Student: The target is a DUF4376 domain-containing protein from Marinobacter: MKRSLQLNPDNRPATWAQIRERRDAHETAPIATAFGTFDCDPRSDARMAGSIELFDSLPTLQEGKLIWKRADNSFIQLTKAELEQVYAEVKTNRAARGAILHVKAEQFRQMSPAPTPAQLADLSFWLEE

The starting binder is a nanobody, numbered sequentially: QVQLVESGGGLAQAGGSLRLSCAASGRTDSIDTMAWFRQPPGKEREFVAAGVFKVGYTYYADSVKGRFTISRDNAKNTVYLQMNSLKPEDTAVYYCAATDWVGALKPSDFDYWGQGTQVTVSS

Where do they meet?

Tutor: The target offers helical Arg43, Arg47 and Ser51, a loop with Pro59, Thr60 and Gln62, and strands carrying Lys65 through Lys69, Phe75 and Gln77. The binder's Asp32, Asp100 and Asp111 form salt bridges with Lys69, Arg47 and Arg43 respectively, while its CDR2 and CDR3 cover the loop and strands. All structures and outcomes here are model predictions, not laboratory measurements.

Student: What do the binder mutations Asp32Tyr and Val102Ile do?

Tutor: Predicted binding is weaker. In CDR1, Tyr32 touches target Phe75 and hydrogen-bonds to Asn73 but forfeits the Lys69 salt bridge. In CDR3, Ile102 adds contact with target Trp68. The lost charge pair may outweigh these gains.

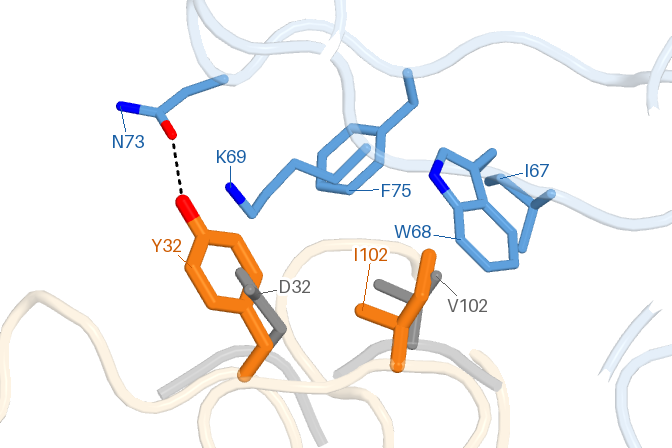
Asp32Tyr and Val102Ile near Trp68, Lys69 and Phe75, with old side chains gray, new ones orange and target residues blue. Only one of the repeated predictions is pictured each time, with dashes for its possible hydrogen bonds; the text counts only contacts that most of the models share.

Student: And Asp32Asn with Asp111Tyr, in CDR3?

Tutor: This variant is predicted to bind more weakly, and the model cannot place it reliably. Both mutations remove acids that paired with target bases, Lys69 and Arg43, which plausibly matters.

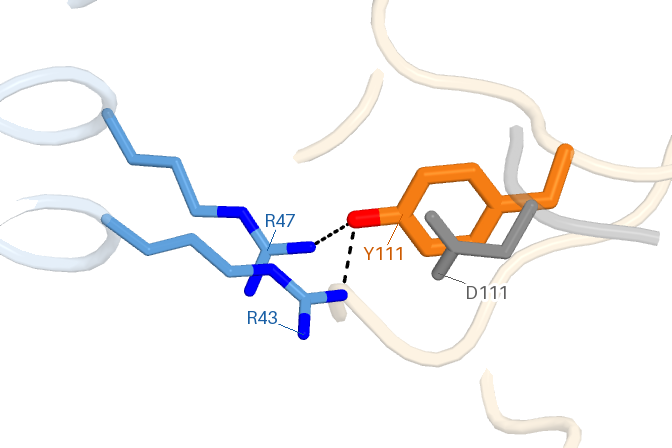
Asp111Tyr with target Arg43 and Arg47.

Student: What about Tyr57Phe in CDR2 and Ala104Gly in CDR3?

Tutor: They are computed to be unfavorable. Without its hydroxyl, residue 57 cannot hydrogen-bond to the backbone of target Pro59 and Leu61. Gly104 only grazes the target. The binder shifts, and its Asp100 loses the Arg47 salt bridge.

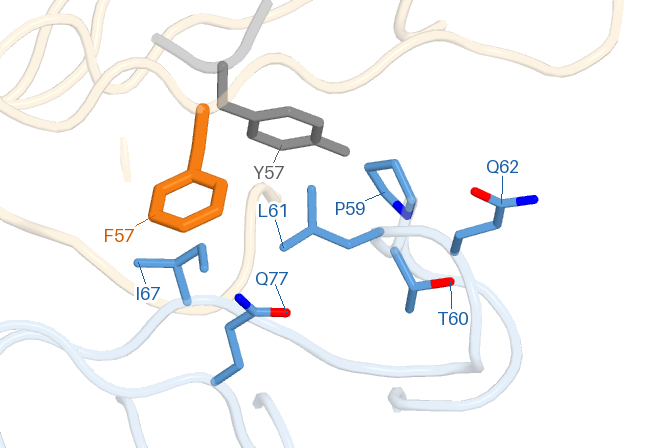
Tyr57Phe with target Pro59, Leu61 and Ile67.

Student: Tyr57Arg with Trp101Phe, in CDR3?

Tutor: Predicted binding is stronger, so this becomes the template for further mutations. Arg57 trades the backbone hydrogen bonds for one to target Gln62, still lying against Ile67. The smaller Phe101 keeps contact with target Arg47 and adds Trp68. Either change could be responsible.

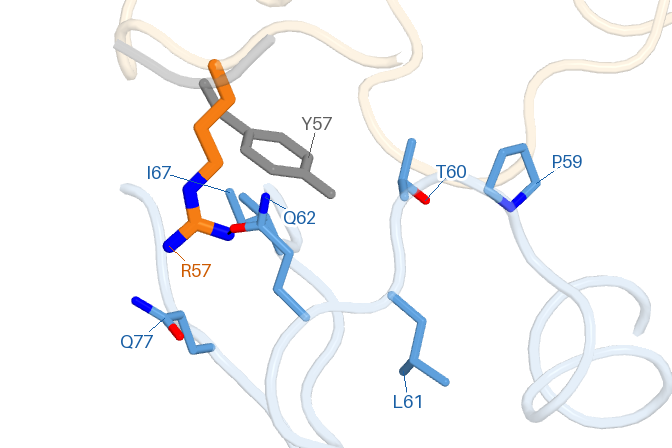
Tyr57Arg with target Gln62 and Ile67.

Student: How do Tyr59Ser in CDR2 and Gly103Arg in CDR3 fare?

Tutor: They are predicted to weaken binding. Arg103 reaches target Leu58, Leu66 and Trp68 and bonds to Pro59's backbone, but little Ser59 abandons the tyrosine's contacts with Thr60 and Gln62. Binder Leu105 also leaves Thr60, so poorer loop coverage may be the cost.

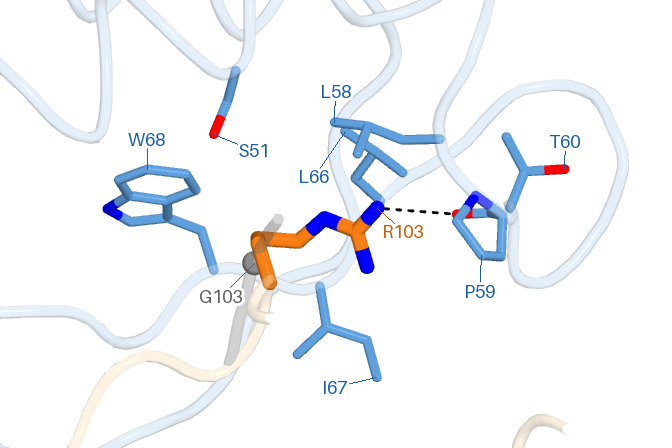
Gly103Arg with target Leu58, Pro59, Leu66 and Trp68.

Student: Phe101Leu and Leu105Tyr, both in CDR3?

Tutor: Predicted binding is weaker. Leu101 touches target Arg43 instead of Trp68, and Tyr105 exchanges Thr60 for Leu58. New backbone hydrogen bonds apparently fail to offset losing the aromatic contact and binder Asp100's salt bridge.

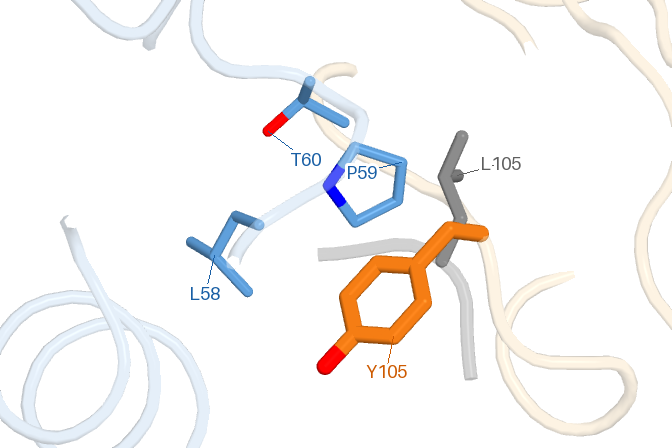
Leu105Tyr with target Leu58, Pro59 and Thr60.

Student: What happens with Gly103Asn and Ala104Asp?

Tutor: The pair is predicted to strengthen binding and joins the template. Both old residues merely brushed the target. Asn103 now hydrogen-bonds to target Thr60 and the Ile67 backbone and rests against Leu66, while Asp104 meets Leu58. An amide can donate and accept hydrogen bonds, which seems suited to bridging loop and strand.

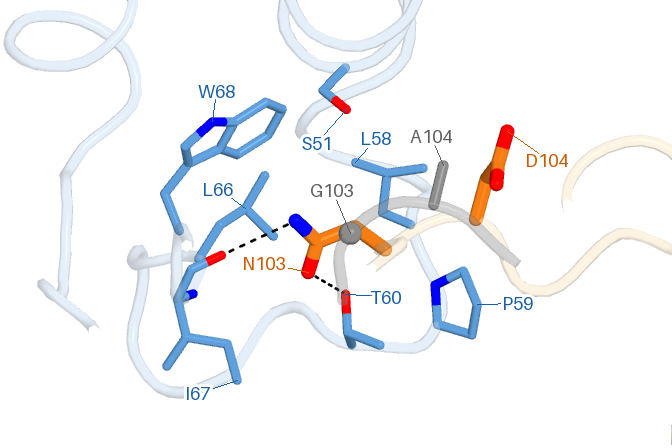
Gly103Asn and Ala104Asp with target Leu58, Thr60, Leu66 and Ile67.

Student: Then Tyr59Lys with Asp104Glu?

Tutor: Predicted binding is much weaker. Lys59 touches target Pro59 in place of Thr60, and Glu104 loses Leu58. Flexible, charged side chains may fit this largely nonpolar patch poorly.

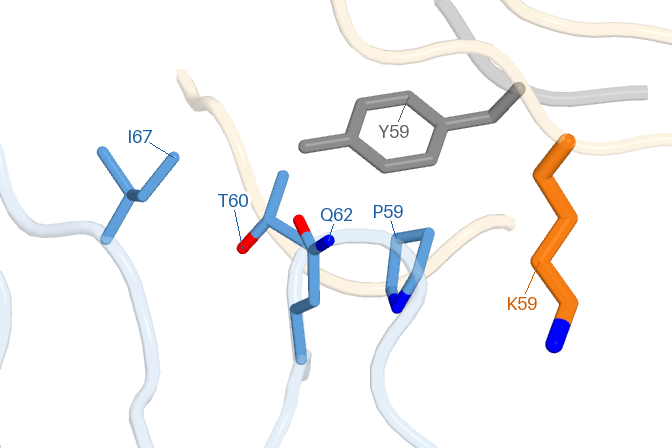
Tyr59Lys with target Pro59 and Thr60.

Student: Ser30Thr in CDR1 and Val55Asp in CDR2?

Tutor: These are computed to be strongly unfavorable, with no trustworthy placement. Ser30 bonded to target Lys69 through its backbone, which threonine shares. Val55 lay against target Phe75, so putting charge beside that ring is the likelier problem.

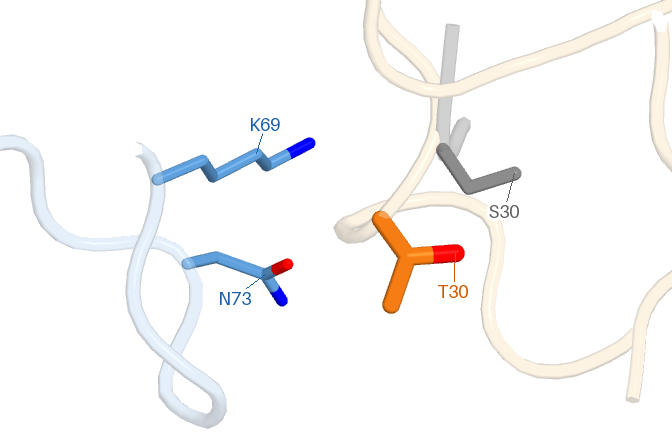
Ser30Thr with target Lys69 and Asn73.

Student: What about Phe101Leu with Asn103His?

Tutor: That variant is predicted to bind far more weakly. Leu101 retains hydrophobic contacts but loses target Lys69 and a backbone bond to Arg47. His103 keeps only its backbone bond to Thr60, suggesting the ring cannot reproduce the amide's bridge.

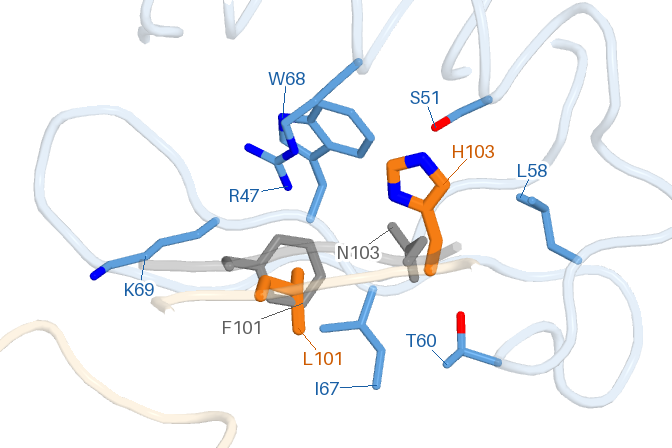
Phe101Leu and Asn103His with target Arg47, Thr60, Ile67 and Trp68.

Student: And Phe101Tyr with Asp104Tyr?

Tutor: Predicted binding is weaker. Tyr101 hydrogen-bonds to target Ser51 and Arg47's backbone but leaves Ile67, Lys69 and Phe75. Tyr104 simply keeps the Leu58 contact. The hydroxyl may draw ring 101 toward the helix at the strands' expense.

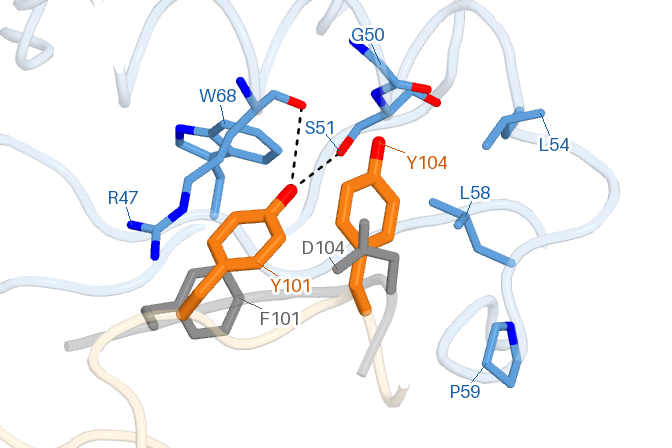
Phe101Tyr and Asp104Tyr with target Arg47, Ser51 and Leu58.

Student: Asp32Pro together with Tyr59Phe?

Tutor: They are predicted to weaken binding greatly, leaving the binder's position uncertain. Proline removes the salt bridge to target Lys69 and constrains CDR1, while residue 59, previously against Thr60, loses its hydroxyl. Their effects cannot be separated.

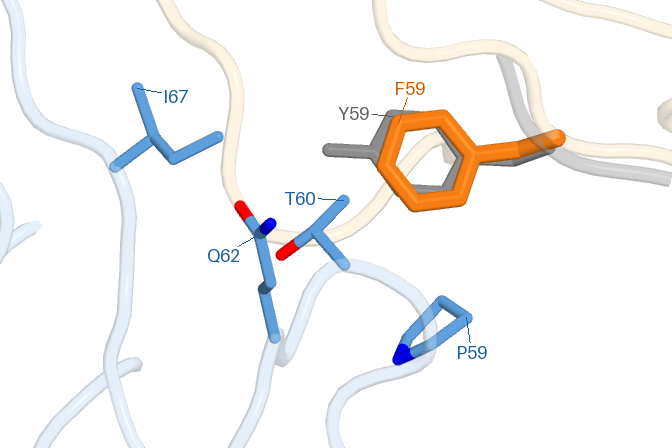
Tyr59Phe with target Pro59 and Thr60.

Student: How about Arg57Asn with Thr99Tyr, in CDR3?

Tutor: Predicted binding is far weaker. Asn57 loses the hydrogen bond to target Gln62 and scarcely reaches Ile67, probably being too short. Tyr99, like the threonine, only skims target Arg47.

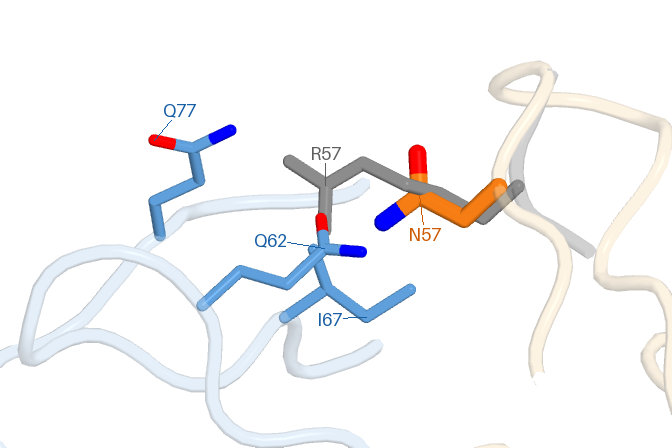
Arg57Asn with target Gln62 and Ile67.

Student: Asp104Ala and Ser108Glu, in CDR3?

Tutor: This variant is predicted to bind more tightly and becomes the template. Restored Ala104 gives up target Leu58, while Glu108 comes just within reach of Arg43, which serine did not. Binder Arg57 gains a bond to Thr60's backbone. Charge attraction might help, but these light contacts don't clearly explain the gain.

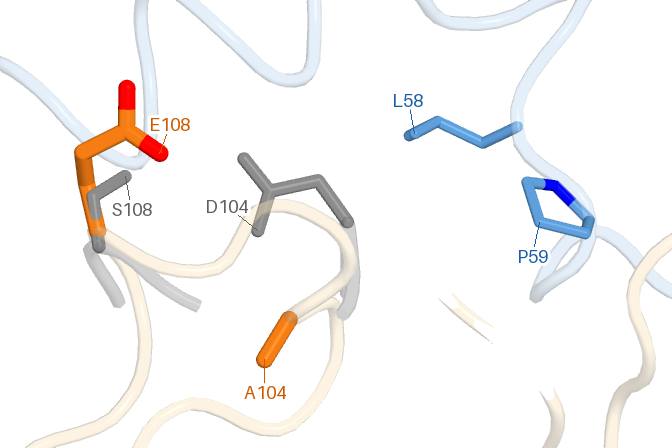
Asp104Ala and Ser108Glu, with target Leu58 and Pro59.

Student: And Asp32Tyr with Arg57Tyr?

Tutor: The combination is computed to be unfavorable. Tyr32 again trades the salt bridge with target Lys69 for Asn73 and Phe75 contacts. Tyr57 bonds to Pro59's backbone but loses arginine's hydrogen bonds to Thr60 and Gln62 and its contact with Ile67.

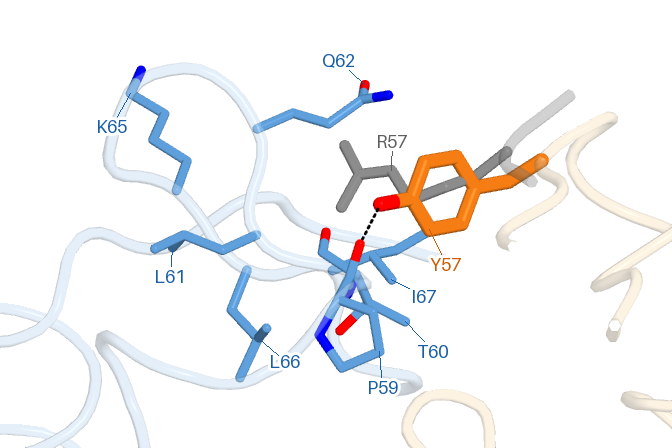
Arg57Tyr with target Pro59, Thr60, Gln62 and Ile67.

Student: Which design comes out best?

Tutor: The template carrying Tyr57Arg, Trp101Phe, Gly103Asn and Ser108Glu. Its predicted binding is much stronger than the start's, with a confidently modelled interface: QVQLVESGGGLAQAGGSLRLSCAASGRTDSIDTMAWFRQPPGKEREFVAAGVFKVGRTYYADSVKGRFTISRDNAKNTVYLQMNSLKPEDTAVYYCAATDFVNALKPEDFDYWGQGTQVTVSS

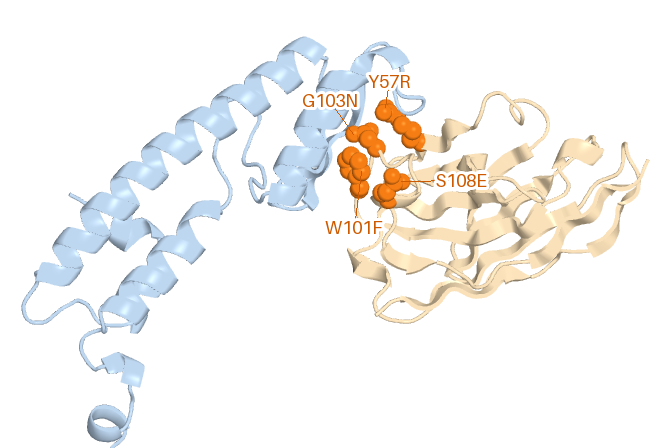
The final complex, with the target pale blue, the binder pale orange and side chains differing from the start as orange spheres.

Student: So what does this target want?

Tutor: The predictions favor acids at binder positions 32, 100 and 111, facing target Lys69, Arg47 and Arg43. They favor a long hydrogen-bond donor, Arg57, reaching Gln62, and a compact amide, Asn103, linking Thr60 to Ile67's backbone. The binder's Val55 and Val102 cover target Ile67 and Phe75, its Phe101 meets Arg47 and Trp68, and its Tyr59 and Leu105 cover the loop around Pro59.

They disfavor neutralizing Asp32, charging position 55, shortening Arg57, or replacing Tyr59, Phe101 or Asn103. Because the mutations came in pairs, each single-position preference remains an inference.